Antibody substitutions against a BTB domain-containing protein

The target is a BTB domain-containing protein from Acanthomorphata.

Target sequence: MDMAHVASHGKLLLQRLHEQREMDFLCDITIMVRDVEFRAHRNILAAFSKYFSSQAEKGQEITTLDPEKVSRYALEKLLEFIYTGQMNLSRYVCEALMTVQTS

Starting antibody Fv, with each chain numbered sequentially: VH: EVQLVQSGAEVKKPGSSVKVSCKASGGNFRLGSISWVRQAPGQGLEWMGVIFQIIKKTNYAQKFQGRVTITADESTSTAYMELSSLRSEDTAVYYCARKPLGTEGYDSWGQGTLVTVSS VL: NFMLTQPHSVSESPGKTVTISCTRSSGNIGDVYVQWYQQRPGSAPTTVIYEDDKRPSGVPDRFSGSIDSSSNSASLTISGLKTEDEADYYCQSLDDSSLERVFGGGTKLTVL

This is the structural model for those sequences.
């Protein structure tokens, strides 16, 4: 018996996870850029990036990013992309992705 | 929407300490940092320090390092600022202010607490 | 550290436009965000501009902020001045090395 593929399943899941991040529900990592705090889910970030997977293996609950390598704006847009799949963003997201992915 | 209510005015002698409270209501107290800013009579605003509640870290202005201690109690939704070794030039109104996650701006300010240091 | 210099006072008539400057003495003002605060006599400050040019909810759009990198300054512009705008105004920047917040000396706006 073949299960029908629900085309919107992944989109619905991300929408729910985005709502959870907005509410700080089950967030377990803080990303600091200067004096600004961002909250997220380590398993979501780790699934996206080897950098965050490495931080999760070390049990890191706090990560401080170098503002000269990842701007605050780029981080905001990267998190938005990770949680929504929307790429209506400039080269800032690409630069943040390159930094996080190659680290 | 977070509202901040501070403790009442205090009169202190030189060499003593003062501890000002800042109680939050409405919204999630934990989801932001609490800063302390003072204003001497007829003077401008002066940043003293911040507590980042989630990561349990503080950062103090160098001028106050060693004299200021900022703490928070999640169970009572209250932040505290303690200033020791008081001098007459510490006479000021002390404000708390909240900065939400993901932003640079303070979205709430306490009403202020006058601390008078006199003999 | 650096200093933020504001004019001590400015005045203008109701309905007109005023601009309050905030000049940073060292470091690039555009590398970090600038906030602006309003303080009416006897009251706590309130935020009128954050992150250079954003308005909190409830702040009218006649308040605007801008950055001029060539003069290393920020500006608060208030158009359509009202008597209720009479207050002290403070700019604020971040010291990127110490992560301290630094306030300007303040500007008294008089609406005549």
């Amino acid at each position: 018996m073949d299960m029908a593929h629900v085309a919107s399943h992944g989109k619905l899941l991300l929408q729910r996870l985005h709502e959870q991040r907005e509410m700080d529900f089950l967030c377990d990592i803080t990303i600091m850029v200067r004096d600004v705090e961002f909250r997220a889910h380590r398993n979501i970030l780790a699934a996206f990036s080897k950098y965050f997977s490495s931080q999760a293996e070390k049990g890191q609950e706090i990560t401080t990013l170098d503002p000269e390598k990842v701007s605050r704006y780029a981080l905001e847009k990267l998190l938005e992309f990770i949680y929504t799949g929307q790429m209506n963003l400039s080269r800032y997201v690409c630069e943040a992705l390159m930094t996080v992915q190659t680290s | 929407e977070v509202q901040l209510v501070q403790s009442g005015a205090e009169v202190k002698k030189p060499g003593s300490s003062v501890k000002v409270s800042c109680k939050a209501s409405g919204g999630n107290f934990r989801l932001g940092s609490i800063s302390w800013v003072r204003q001497a009579p007829g003077q401008g605003l002066e940043w003293m320090g911040v507590i980042f509640q989630i990561i349990k870290k503080t950062n103090y202005a160098q001028k106050f390092q060693g004299r200021v201690t900022i703490t928070a109690d999640e169970s009572t939704s209250t932040a505290y600022m303690e200033l020791s070794s008081l001098r007459s030039e510490d006479t000021a109104v002390y404000y708390c202010a909240r900065k939400p996650l993901g932003t640079e701006g303070y979205d709430s300010w306490g009403q202020g607490t006058l601390v008078t240091v006199s003999s | 550290n650096f200093m933020l210099t504001q004019p001590h006072s400015v005045s203008e008539s109701p309905g007109k436009t005023v601009t309050i400057s905030c000049t940073r003495s060292s470091g690039n003002i555009g590398d970090v965000y600038v906030q602006w605060y309003q303080q009416r006599p006897g009251s706590a400050p309130t935020t009128v501009i954050y992150e250079d040019d954003k308005r909190p909810s409830g702040v009218p759009d006649r308040f605007s902020g801008s950055i001029d990198s060539s003069s290393n300054s920020a500006s608060l512009t208030i158009s359509g001045l009202k008597t209720e705008d009479e207050a002290d105004y403070y700019c604020q920047s971040l010291d990127d090395s110490s992560l301290e917040r630094v306030f300007g000396g303040g500007t008294k706006l008089t609406v005549l």

Every gain, loss and neutral effect described here, like every structure, is computed rather than measured.

1. What does heavy G32->P in CDR-H1 do to the starting design, our initial template? The modelled interface is essentially unchanged in quality. Glycine only brushes target E37, and proline makes no lasting contact. Heavy L101 gains packing against target D24 without evident benefit, so the template stays.

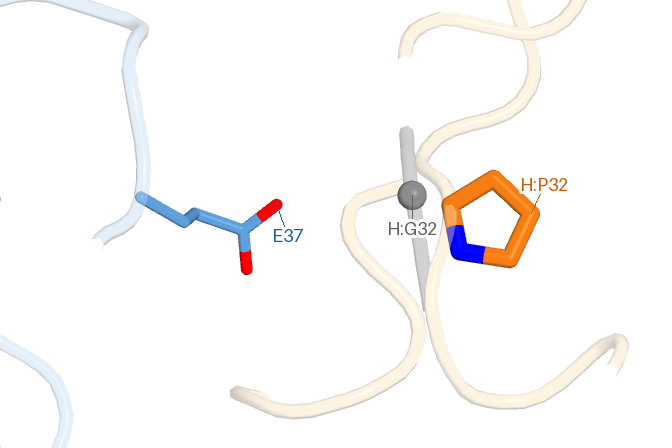
Heavy G32->P near target E37, with the old side chain gray, the new one orange and target residues blue. Only one of the repeated predictions is pictured each time, with dashes for its possible hydrogen bonds; a bond that most other predictions lack is treated as absent in the text.

2. How do heavy K99->Y and heavy G102->K fare together in CDR-H3? The variant is predicted to bind far worse. In the template, heavy K99 hydrogen-bonds to the backbone of target D35, while the backbone of heavy G102 bonds to target R72 and the backbone of target E37. The variant cannot be placed reliably. Larger side chains may disturb these bonds, but neither substitution can be blamed alone.

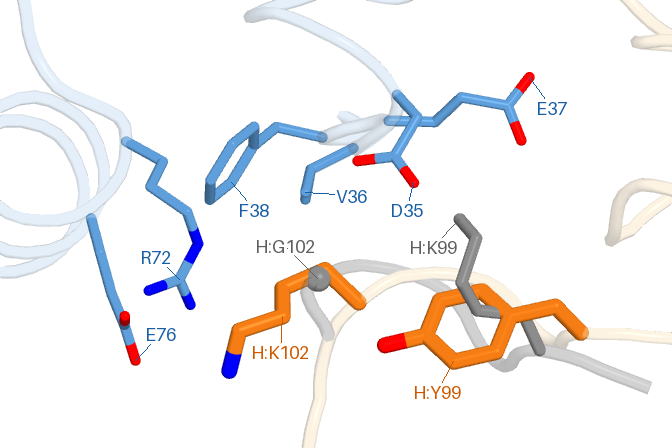
Heavy K99->Y and G102->K with target D35, V36, E37, F38, R72 and E76.

3. What follows from light L99->T in CDR-L3? The modelled interface deteriorates. Leucine is one of several light-chain residues resting against target R34, whereas threonine lies against target D35. The longer, nonpolar leucine probably covers the hydrocarbon part of the arginine better.

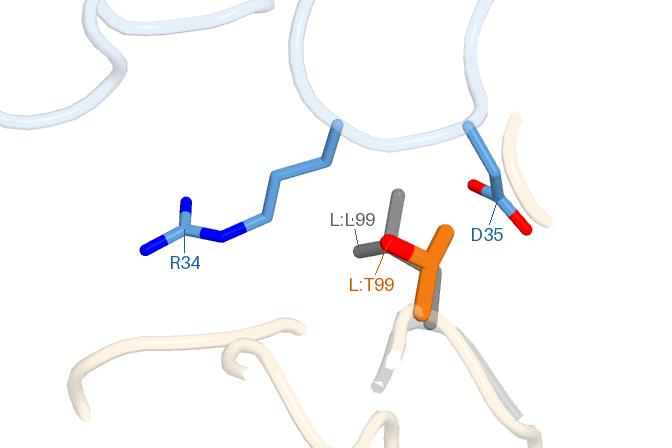
Light L99->T beside target R34 and D35.

4. What if heavy G32->R is paired with heavy T103->A? The pair is inferior by the score. The arginine finds no stable partner, although target E37 is near, and alanine grazes target V36 and R72 just as threonine does. Heavy K99 adds packing against target D35. These contacts do not explain the decline or show which substitution causes it.

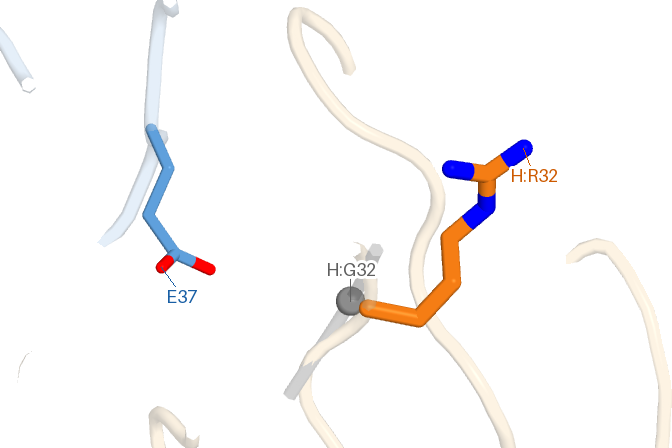
Heavy G32->R near target E37.

5. How does the template respond to heavy I54->F with light L99->S? Predicted binding becomes much worse. Heavy I54 in CDR-H2 originally leans on target R39, and light L99 on target R34; the variant's contacts are too uncertain to read. The ring may crowd one site while serine removes nonpolar surface from the other, but this step cannot separate the two.

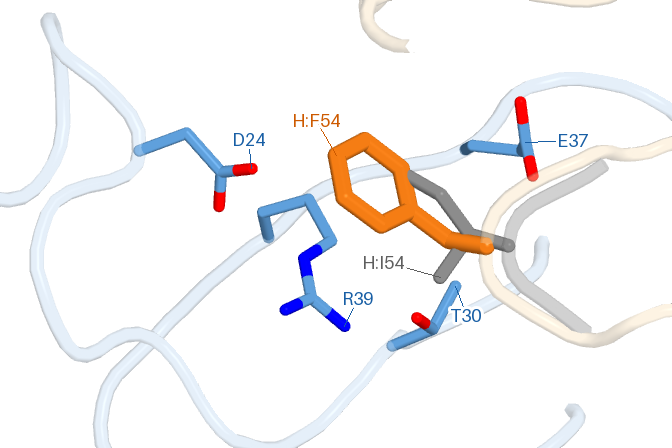
Heavy I54->F with target D24, T30, E37 and R39.

6. What is the effect of heavy L101->K in CDR-H3? The design is predicted to bind worse. Leucine lies across target E37 and R39, while lysine only skims those two and target R21 and E22. A neutral side chain can cover both an acid and a base, whereas lysine's charge may be unwelcome near the arginines.

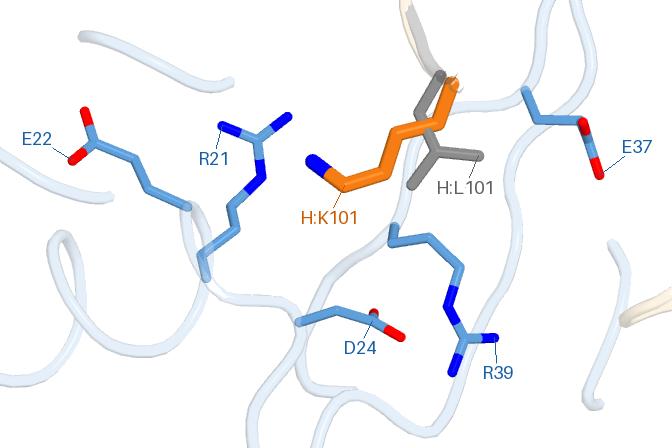
Heavy L101->K among target R21, E22, D24, E37 and R39.

7. What comes of heavy S33->G in CDR-H1? The modelled interface deteriorates sharply. Serine makes only glancing contact with target E37, yet with glycine no dependable binding arrangement emerges. Direct contacts do not account for so large an effect; perhaps glycine loosens the loop.

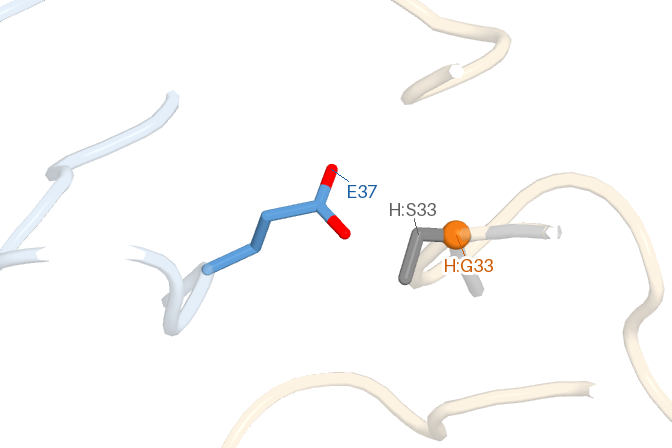
Heavy S33->G near target E37, with the variant laid onto the template's pose.

8. How does heavy I55->H in CDR-H2 compare with the template? It is far inferior by the score. Isoleucine sits against target T30, M32 and I62, a largely nonpolar patch on the strands. With histidine, the antibody's position is uncertain. A flat, polar ring is probably a poor replacement for a branched hydrocarbon on this surface.

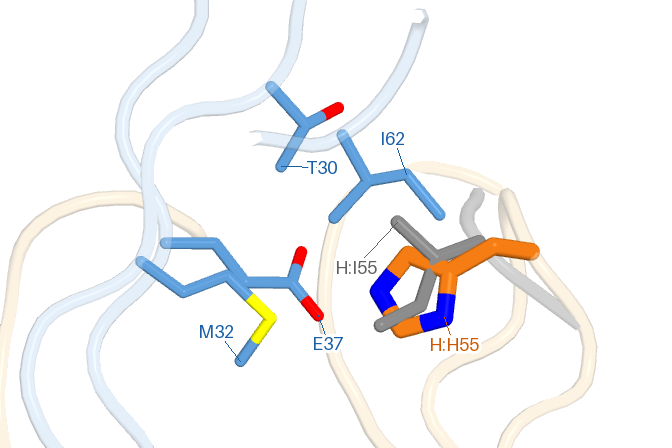
Heavy I55->H with target T30, M32, E37 and I62.

9. What happens with light R101->Y in CDR-L3? The variant is expected to bind much worse. Arginine forms a salt bridge with target D35, which uncharged tyrosine cannot reproduce, and the variant yields no trustworthy complex. Loss of that charge pair is the likely cause.

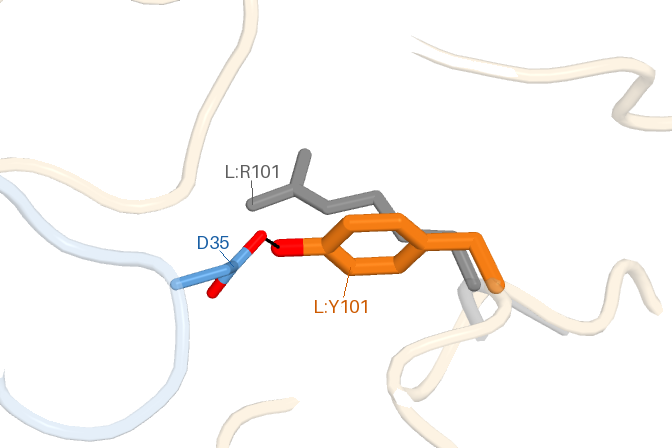
Light R101->Y beside target D35.

10. And what of light R101->E at the same position? The modelled interface again deteriorates greatly, leaving no reliable placement. Glutamate gives up the salt bridge and would bring a negative charge toward target D35. Since tyrosine also fares badly, the missing positive charge is a simpler shared explanation than repulsion alone.

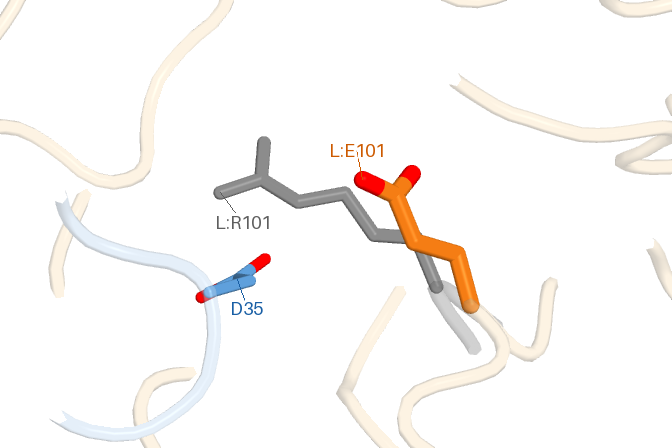
Light R101->E beside target D35.

11. Where does heavy K99->N leave the design? It is inferior to the template by the score. Lysine donates a hydrogen bond to the backbone of target D35, while asparagine holds no consistent contact. Asparagine can donate such bonds too, but is probably too short to reach.

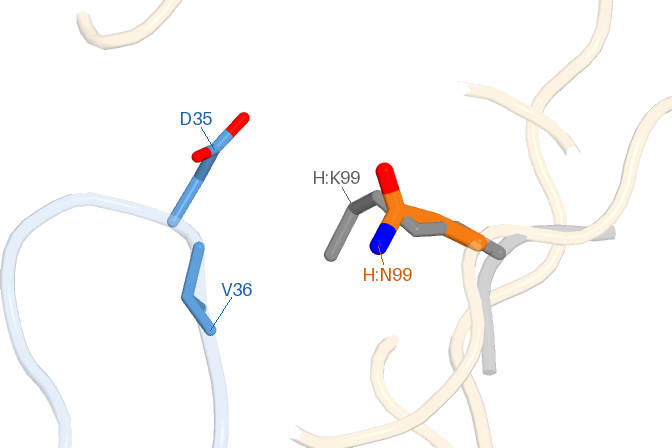
Heavy K99->N near target D35 and V36.

12. What does heavy G102->E do in CDR-H3? The modelled interface improves, and this variant becomes the template. Glutamate keeps glycine's backbone hydrogen bonds to target E37 and R72, while its side chain adds a salt bridge with target R21 and packs against target F38. The gain plausibly comes from adding contacts without sacrificing the existing ones. There is evidently room for a side chain here, so any harm from lysine in step 2 may owe more to charge than size.

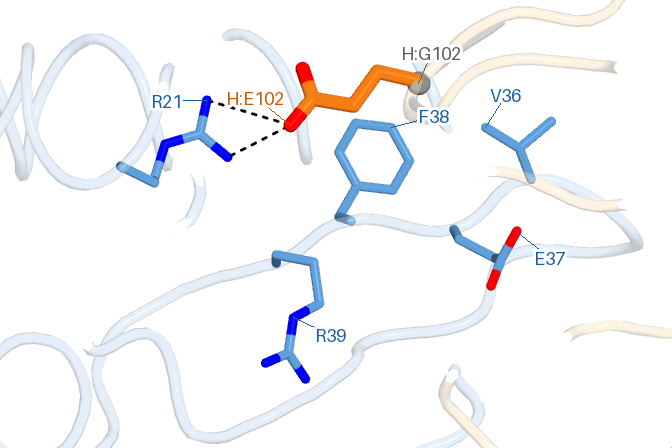
Heavy G102->E with target R21, V36, E37, F38 and R39.

13. How do heavy T103->S and light Y33->E affect this template? Together they are predicted to bind better, and both are carried forward. In CDR-L1, tyrosine's packing against target R72 gives way to a glutamate salt bridge. Heavy S103 still brushes target V36 but loses threonine's faint contact with target R72. Heavy E104 and light E51 now also pack against that arginine, although heavy E102 comes close to the like-charged target E76. Fuller engagement of target R72 is a reasonable explanation, but neither substitution is tested alone.

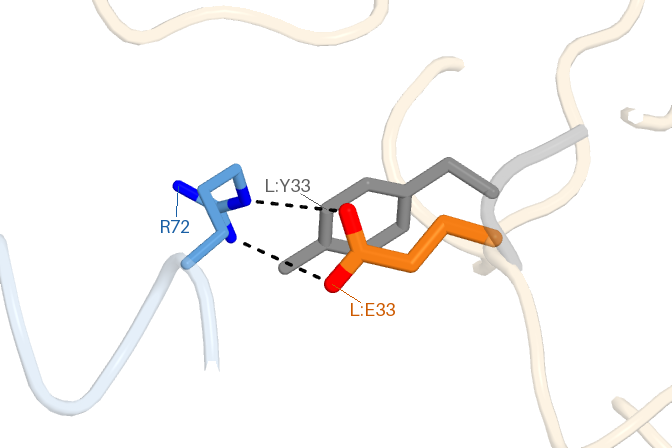
Light Y33->E beside target R72.

14. What results from combining heavy E102->D with the reversal light E33->Y? The combination is far inferior by the score, and the template stands. Aspartate retains the contacts with target R21, E37 and F38, makes a backbone hydrogen bond to target R72 and is no longer close to target E76. Tyrosine trades the salt bridge with target R72 for packing. Heavy E104 and light E51 stop packing against that arginine, and light E51 nears target E76, though a like-charge approach between light K54 and target R72 disappears. The losses around target R72 may matter, but the shorter acid could also contribute.

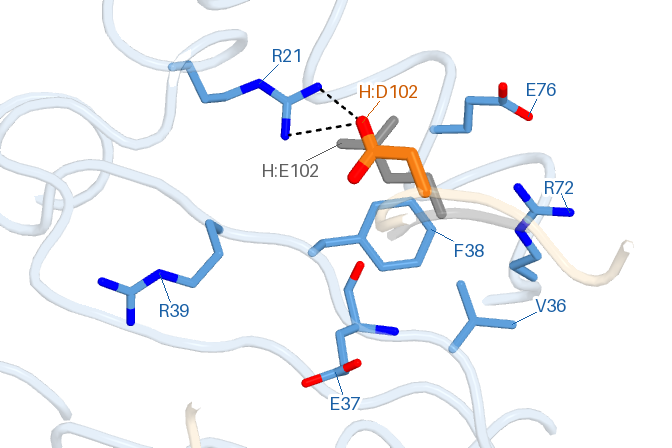
Heavy E102->D with target R21, E37, F38, R72, E76 and their neighbours.

15. What changes with heavy K99->R and light D52->N? Predicted binding stays about the same, so neither substitution is kept. Arginine preserves the hydrogen bond to the backbone of target D35 and adds a salt bridge to that residue. Light position 52, in CDR-L2, has no persistent target contact in either form. The extra bridge brings no net gain in this pair, though the result fits a preference for a long, positive side chain at heavy position 99.

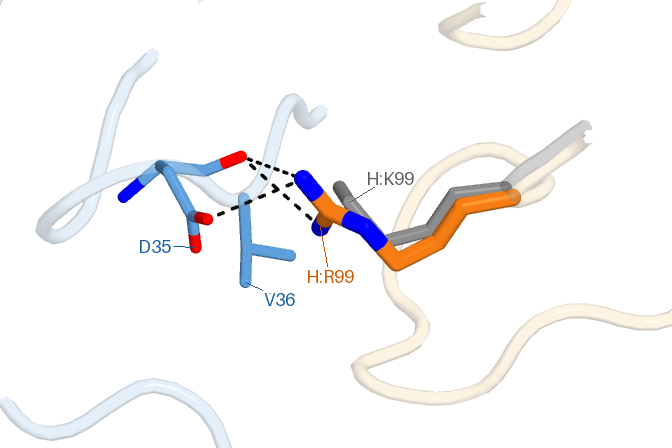
Heavy K99->R near target D35 and V36.

The best design is the template from step 13, carrying heavy G102->E, heavy T103->S and light Y33->E. It is far superior to the start by the score, and its interface is predicted with moderate confidence.

Final sequence: VH: EVQLVQSGAEVKKPGSSVKVSCKASGGNFRLGSISWVRQAPGQGLEWMGVIFQIIKKTNYAQKFQGRVTITADESTSTAYMELSSLRSEDTAVYYCARKPLESEGYDSWGQGTLVTVSS VL: NFMLTQPHSVSESPGKTVTISCTRSSGNIGDVEVQWYQQRPGSAPTTVIYEDDKRPSGVPDRFSGSIDSSSNSASLTISGLKTEDEADYYCQSLDDSSLERVFGGGTKLTVL

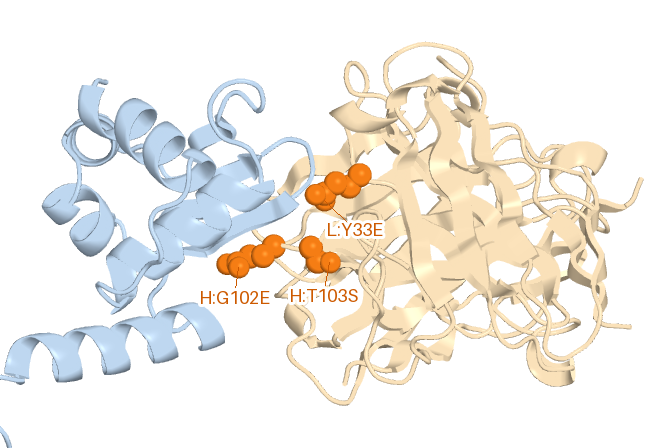
The whole final complex, with the target pale blue, the binder pale orange and side chains that differ from the start as orange spheres.

The predictions favor a binder that meets the target's arginines with acids: glutamate at heavy position 102 for target R21, and glutamates at light positions 33 and 51 for target R72. Target D35 calls for long, positive partners, namely light R101 and lysine or perhaps arginine at heavy position 99. The best design also retains the backbone pairing of heavy position 102 with target E37, and two salt bridges that no substitution probes, from heavy R30 to target D24 and from light D96 to target R34.

Around these polar contacts, the predictions favor aliphatic side chains: heavy I55 on target T30, M32 and I62, heavy L101 across target E37 and R39, and light L99 against target R34. They argue against making those positions polar, removing the positive charges facing target D35, or putting glycine at heavy position 33, however little its serine touches the target.